# Designing a minibinder for a DUF5606 domain

The target is a bacterial DUF5606 domain-containing protein.

Target sequence: MDLSKILSISGKPGLYQTMAQTKNGLVVESLADGKKFTAFSHEKISSMEEISIYTTDEDRPLKEVLKSIFTKQEGKKILSHKSSATELKAFFKEMVPDYDDENVYVSDIKKVVNWYNTLVEHDLLDLEEDEVEEVDKDEKEKGNTEGEEKPESPTTETEEK

Starting binder sequence: QPLSMSEVERAVRLLESPDVPDSDEALRRFERIPERIREQFGGFGGASAAERKLLHRFLRLFRRWRERRARRRAQ

The two are predicted to dock like this:
């Protein structure tokens, strides 16, 4: 499944699909009502591909959580995001047993549930694997470095102006 | 007061240190960071991908530190 063009915009409910890039921002279309507008660069925009869920183990990409729900629910819609907090937490714990229940709020679970149902409604979820260059991350030397020594500070190039 | 990534980086370095404090004061200081993360970013917030990785690293290290601390104090 490819969610790279599916966006969440802070302060606006629901999901949006990227239609075009302009010099002033992104032209997006609401999945809820089909209306188009320009989302400007000052707005907090998050791609569904770049969101992760806090867990007690490894960071879990939202995409993987959505795939797990889609598989377990046989591609059907799930409970409404307007369900009780107790129902939402129980469902989410069943789908993501290791989610970090100290740092993932009911309001966050509501978002995931609403996003899932929206994506199912628009046939934007599937179990098709990404045809990405899975090996492009070049084995990530981590294959043999254990106990290397102090984590070298991230070599972030600091060229910004 | 917004949470800065420099504060989170410093907390991560402390949590990774062999000399990390295990006092009640340290606990109170560390546990404020998750509260501020939730206030500023929510559960999956509007932070950049790099910021999200740092925040997740802190949360994981803090949870493990707290669990180890609790086990030591129970013995």

All structures and outcomes here are predicted rather than measured, and real binding may differ.

## The loop and the third helix

The first mutant is Phe44Ala/Arg60Met. In the binder's loop, Phe44 rests against target Ile51, Ile53, Asp108, Lys111, Val112 and Trp115, while Arg60 in the third helix lies against target Asp57. The pair is predicted to be tolerated, with no clear gain or loss. Ala44 only grazes the target, Met60 meets target Thr56, and binder Arg52 trades its hydrogen bond to the backbone of target Glu50 for bonds to the Ser52 backbone and Tyr54. These contacts may offset the lost ring. The starting design remains the parent sequence, which is replaced only when a mutant improves on it.

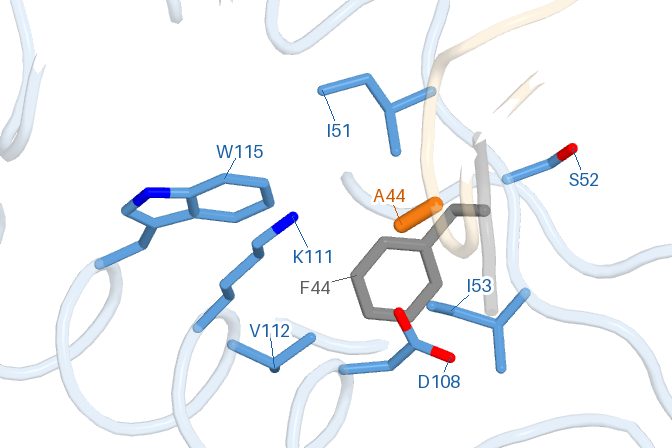
Phe44Ala, with the old side chain in gray, the new one in orange and target residues, including Ile51 and Trp115, in blue. Dashes in these pictures mark polar contacts in a single prediction; the text follows the consensus of the predictions, so the two can differ.

Leu59Gln changes a third-helix leucine that sits against target Tyr54 and Asn103. It is predicted to be damaging, and the binder can no longer be placed reliably on the target. A polar amide is probably a poorer partner than leucine for the tyrosine ring.

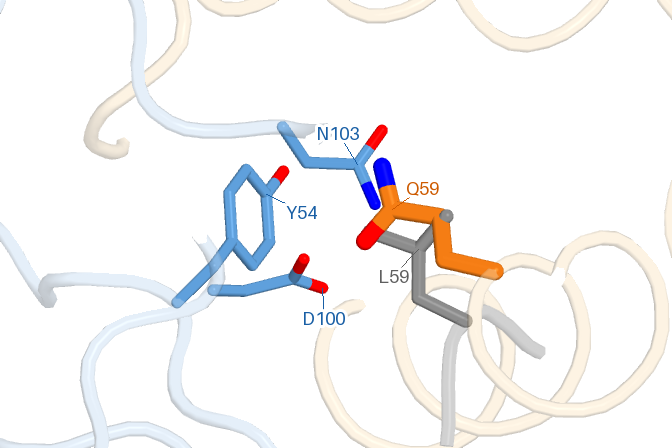
Leu59Gln beside target Tyr54, Asp100 and Asn103.

Glu16Ser/Arg66Asn replaces a first-helix glutamate with no lasting target contact and a third-helix arginine that forms a salt bridge with target Glu102. The prediction is that the pair is damaging. No dependable bound arrangement emerges. Short, neutral asparagine cannot keep the salt bridge, which is a plausible cause, although Glu16Ser may contribute.

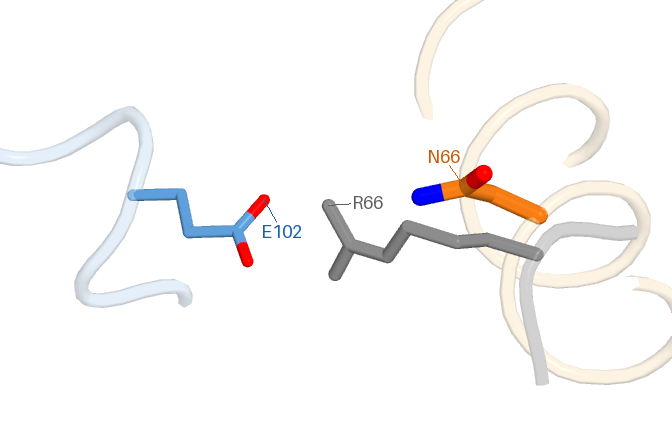
Arg66Asn with target Glu102.

## The second helix and the third-helix arginines

In Ile37Tyr/Phe44Thr, the second helix loses an isoleucine that brushes target Tyr54, and the loop loses its ring against the target's Ile51 and Trp115 patch. This mutant is predicted to be strongly damaging, and its position on the target is uncertain. Threonine's hydroxyl may suit that largely nonpolar patch poorly, or the bulky Tyr37 may crowd the interface. Loss of the ring alone is a weak explanation, since the mutant containing Ala44 is tolerated.

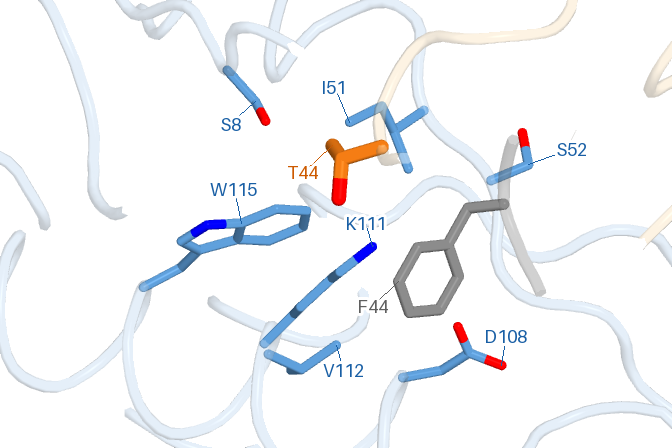
Phe44Thr laid onto the parent's pose, near target Ile51, Val112 and Trp115.

Arg60Lys/Arg63Tyr alters neighbouring turns of the third helix. Arg60 touches target Asp57, while Arg63 lies along target Thr56 and forms salt bridges with Asp100 and Glu102. Together the changes are predicted to be damaging, leaving no well-defined complex. Lysine retains a positive charge and tyrosine does not, so the lost charge pairing at position 63 is the likelier cause.

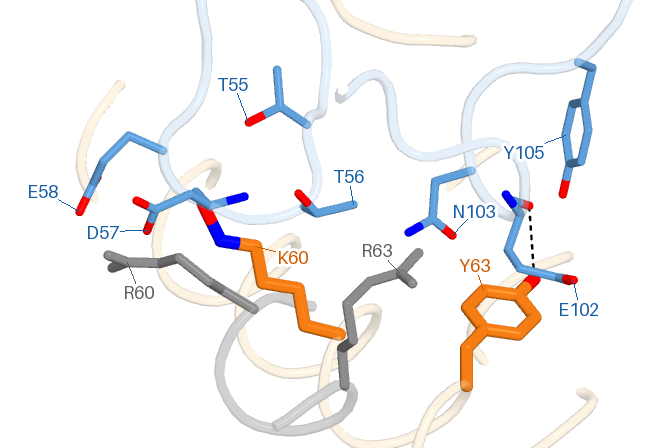
Arg60Lys/Arg63Tyr with target residues including Thr56, Asp57 and Glu102.

Gly43Lys/Arg63Ser replaces the same salt-bridging arginine, along with a loop glycine that lightly touches target Tyr54, Asn103 and Asp108. A damaging effect is predicted, and the new contacts cannot be assigned. The binder's net charge is unchanged, which suggests that the placement of charge matters, or that the loop has little room for lysine.

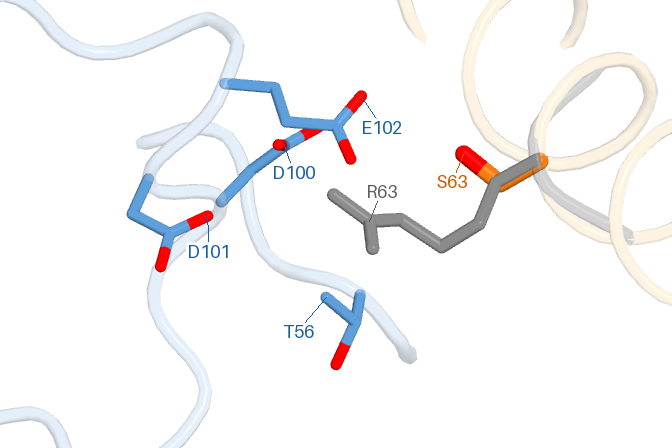
Arg63Ser laid onto the parent's pose, near target Thr56, Asp100, Asp101 and Glu102.

Pro34Glu/Arg66Ala removes a second-helix proline that skims target Asn103 and the arginine paired with target Glu102. The combination is predicted to be severely damaging. The binder finds no convincing placement. Alanine gives up the salt bridge, and Glu34 may reshape the helix or be repelled by nearby target acids, but these effects cannot be separated.

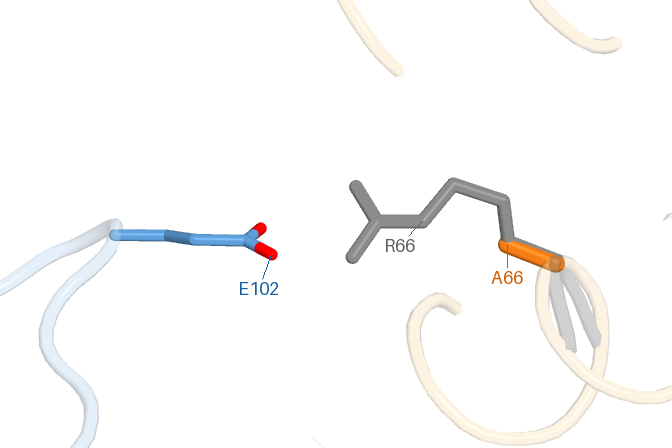
Arg66Ala laid onto the parent's pose, opposite target Glu102.

Leu59Phe/Arg64Phe puts aromatic rings on the third helix, where Leu59 contacts target Tyr54 and Asn103 and Arg64 has no consistent partner. This pair is predicted to be damaging. With no trustworthy model of the complex, the cause is open: Phe59 may fit poorly in this parent sequence, or position 64 may prefer a charged side chain.

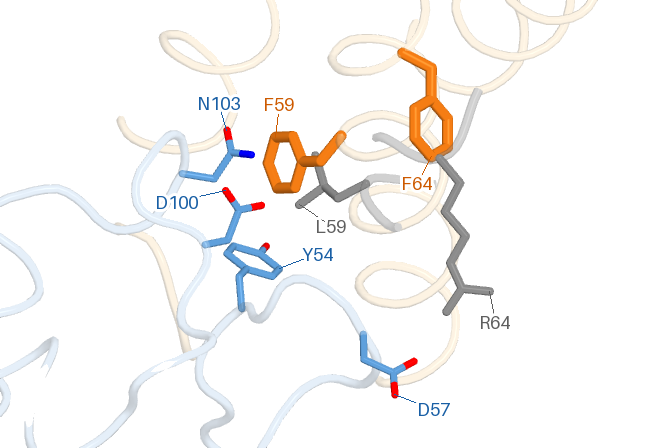
Leu59Phe/Arg64Phe with target Tyr54, Asp57, Asp100 and Asn103.

## The glycine-rich loop

Gly45Gln adds a side chain to a loop residue that only just reaches target Ser46. The change is predicted to be damaging, and the binding mode becomes unclear. Glycine allows close approach and unusual backbone angles, either of which this loop may need.

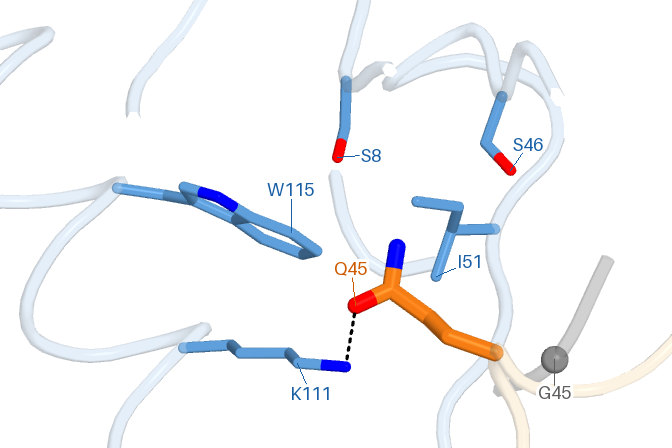
Gly45Gln near target Ser46, Ile51, Lys111 and Trp115.

Gly42Pro changes a loop glycine that makes no persistent contact with the target. It too is predicted to be damaging, with no reliable docking. Proline restricts the backbone and removes its amide hydrogen, so it may distort the loop that presents binder residue 44. A residue can thus matter without touching the target.

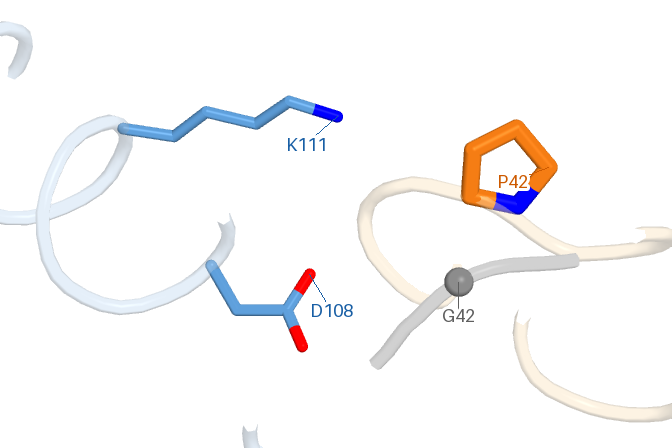
Gly42Pro with target Asp108 and Lys111.

Gly43Ser/Arg66Phe replaces the glycine bordering target Tyr54, Asn103 and Asp108, and the arginine bridging to target Glu102. The mutant is predicted to be damaging, and its interface is unresolved. Each mutant lacking Gly43 or Arg66 fares worse than its parent, consistent with roles in loop shape and charge pairing, though neither residue is changed alone.

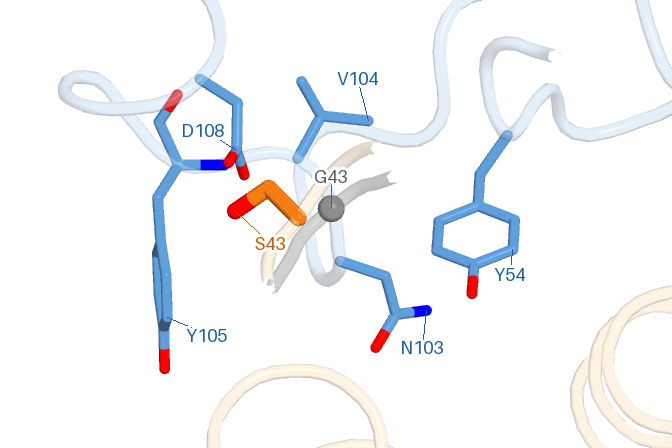
Gly43Ser laid onto the parent's pose, near target Tyr54, Asn103 and Asp108.

Phe44Ile exchanges the ring lying against target Ile51, Ile53, Asp108, Lys111, Val112 and Trp115 for a smaller, branched hydrocarbon. This change is predicted to be advantageous and enters the parent sequence. Ile44 keeps these contacts except Val112, and its backbone gains a hydrogen bond to target Asp108. Binder Arg52 also shifts from the backbone of target Glu50 to that of Ser52, leaning on Tyr54 and pairing with Asp59. Isoleucine probably preserves nonpolar packing while letting the loop settle more favorably. Threonine has similar branching but offers less hydrophobic surface.

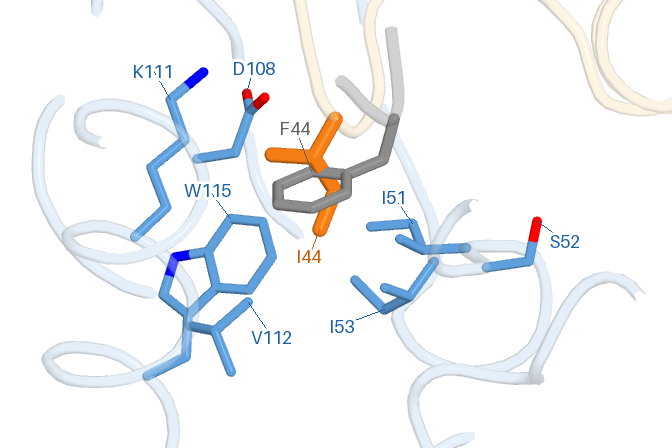
Phe44Ile among target Ile51, Ile53, Asp108, Lys111, Val112 and Trp115.

## The loop and its flanking helices

Arg38Lys shortens a second-helix side chain that, in the new parent sequence, rests on target Tyr105, hydrogen-bonds to Ser107 and forms a salt bridge with Asp108. The change is predicted to be strongly damaging. Lys38 retains only the contact with target Tyr105. Positive charge alone appears insufficient: arginine's longer reach and flat guanidinium group can engage the serine and aspartate together, as lysine here does not.

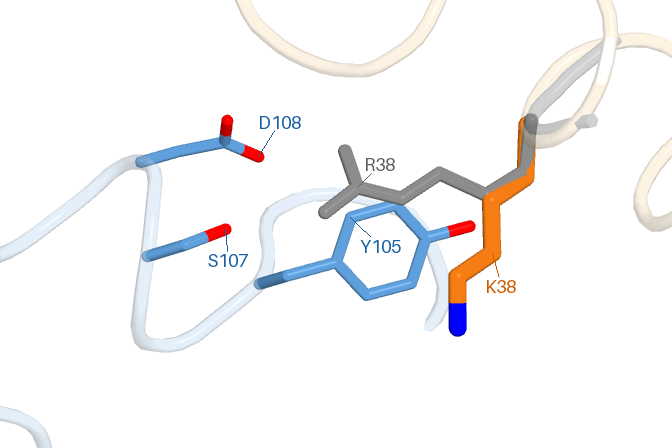
Arg38Lys with target Tyr105, Ser107 and Asp108.

Leu55Phe/His56Gly changes adjacent third-helix residues. Leu55 grazes target Tyr54, while His56 lies against Tyr54, Glu58 and Asp59 of the target and hydrogen-bonds to the Asp59 backbone. The pair is predicted to be highly advantageous, and both changes are carried forward. Phe55 and Gly56 touch the target only lightly, so their own contacts do not explain the gain. Binder Arg60, however, now meets target Glu58 and takes over the salt bridge to Asp59 from binder Arg52. Removing histidine may make room for this rearrangement, but neither change can be credited separately.

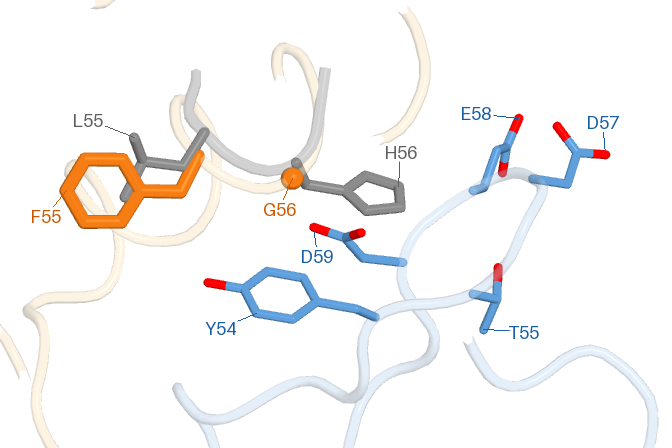
Leu55Phe/His56Gly near target Tyr54, Glu58 and Asp59.

Ile44Met/Arg63Ser replaces the loop isoleucine, now against target Ile51, Asp108, Lys111 and Trp115, and the arginine engaging target Thr56, Asp100 and Glu102. A severely damaging effect is predicted. Met44 still covers the nonpolar patch, with backbone hydrogen bonds to target Asp108 and Lys111. Ser63 has no stable target contact, and binder Arg60 loses touch with target Glu58. The missing Arg63 salt bridges are the likeliest cause, in keeping with the other mutants at that position, although methionine may share the blame.

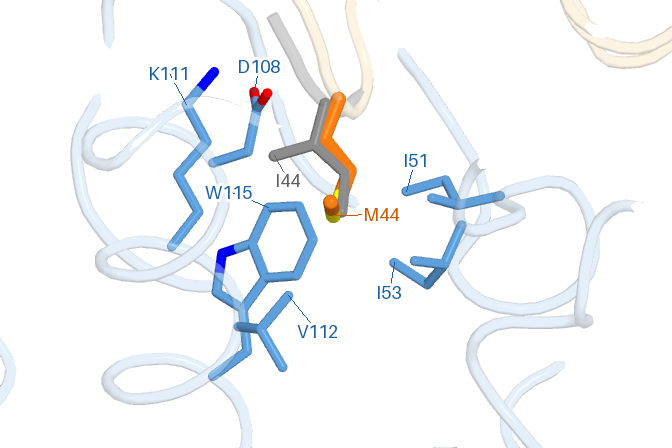
Ile44Met among target Ile51, Ile53, Asp108, Lys111, Val112 and Trp115.

Ala47Leu/Arg64Leu enlarges a loop alanine that brushes target Ser46 and removes an arginine that now forms a salt bridge with target Asp57. This mutant is predicted to be strongly damaging. Leu47 makes only glancing contacts with target Ser46 and Tyr54, and Leu64 makes none that persist. Binder Glu51 gains a salt bridge with target Lys44, but binder Arg38 loses its bonds to target Ser107 and Asp108. The losses at positions 38 and 64 probably outweigh that gain.

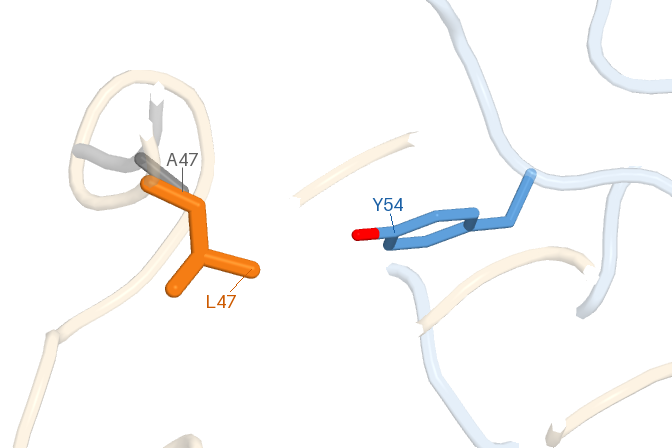
Ala47Leu with target Tyr54.

Ser4Thr/Leu59Phe changes a loop serine near the binder's amino terminus, which has no regular target contact, and the leucine against target Tyr54 and Asn103. The pair is predicted to be advantageous and joins the parent sequence. Thr4 likewise has no partner, Phe59 keeps the leucine's neighbours, and binder Arg60 loses contact with target Glu58. The contacts offer no clear explanation, though a ring may cover the tyrosine better. The contrast with Leu59Phe/Arg64Phe could reflect either the accompanying change or the altered parent sequence.

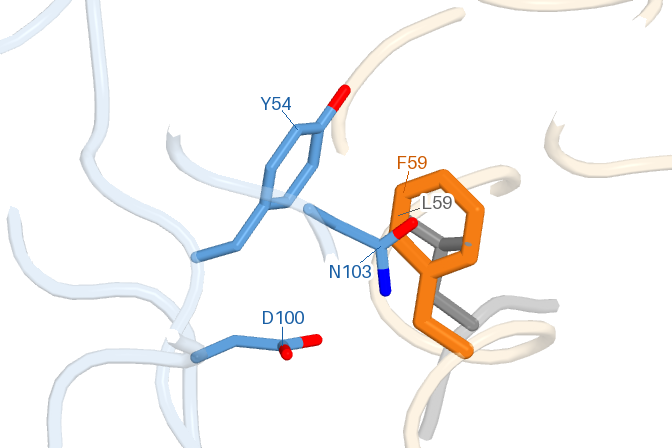
Leu59Phe beside target Tyr54, Asp100 and Asn103.

## The whole interface

The best design carries Ser4Thr/Phe44Ile/Leu55Phe/His56Gly/Leu59Phe. Together these changes are predicted to be highly advantageous over the start, and the interface is modelled with confidence.

Final binder sequence: QPLTMSEVERAVRLLESPDVPDSDEALRRFERIPERIREQFGGIGGASAAERKLFGRFFRLFRRWRERRARRRAQ

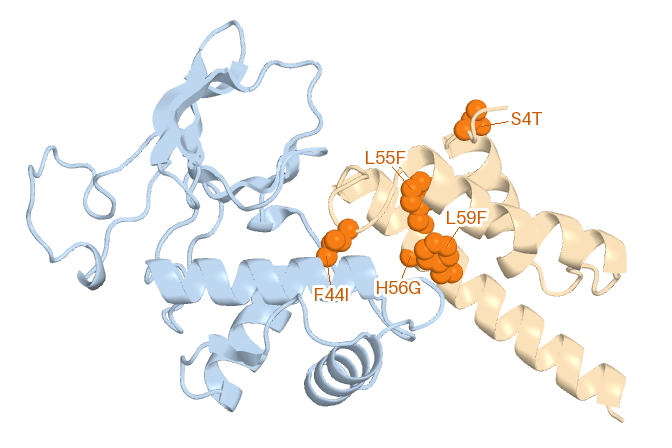
The final complex, with the target in pale blue, the binder in pale orange and side chains that differ from the start as orange spheres.

The predictions favor a binder with a nonpolar residue at position 44, best isoleucine among those tried, against target Ile51 and Trp115. The surrounding loop does best when rich in glycine, with the backbones of Gly45 and Gly46 bonding to target Ser46 and Lys44. On the third helix, Arg52, Phe55 and Phe59 gather around target Tyr54, with a minimal residue at position 56, and Arg52 also bonds to the backbone of target Ser52.

Around these contacts, the predictions favor arginines facing the target's acids. Binder Arg38 engages target Ser107 and Asp108, and has the most direct support because it is changed alone. Binder Arg60 pairs with target Asp59, Arg63 with target Asp100, Asp101 and Glu102, and Arg66 with target Glu102.

The changes to avoid in the binder are lysine at 38, proline at 42 and glutamine at 45 or 59. Combined changes also argue, less directly, against threonine at 44 and against replacing Gly43, Arg63, Arg64 or Arg66.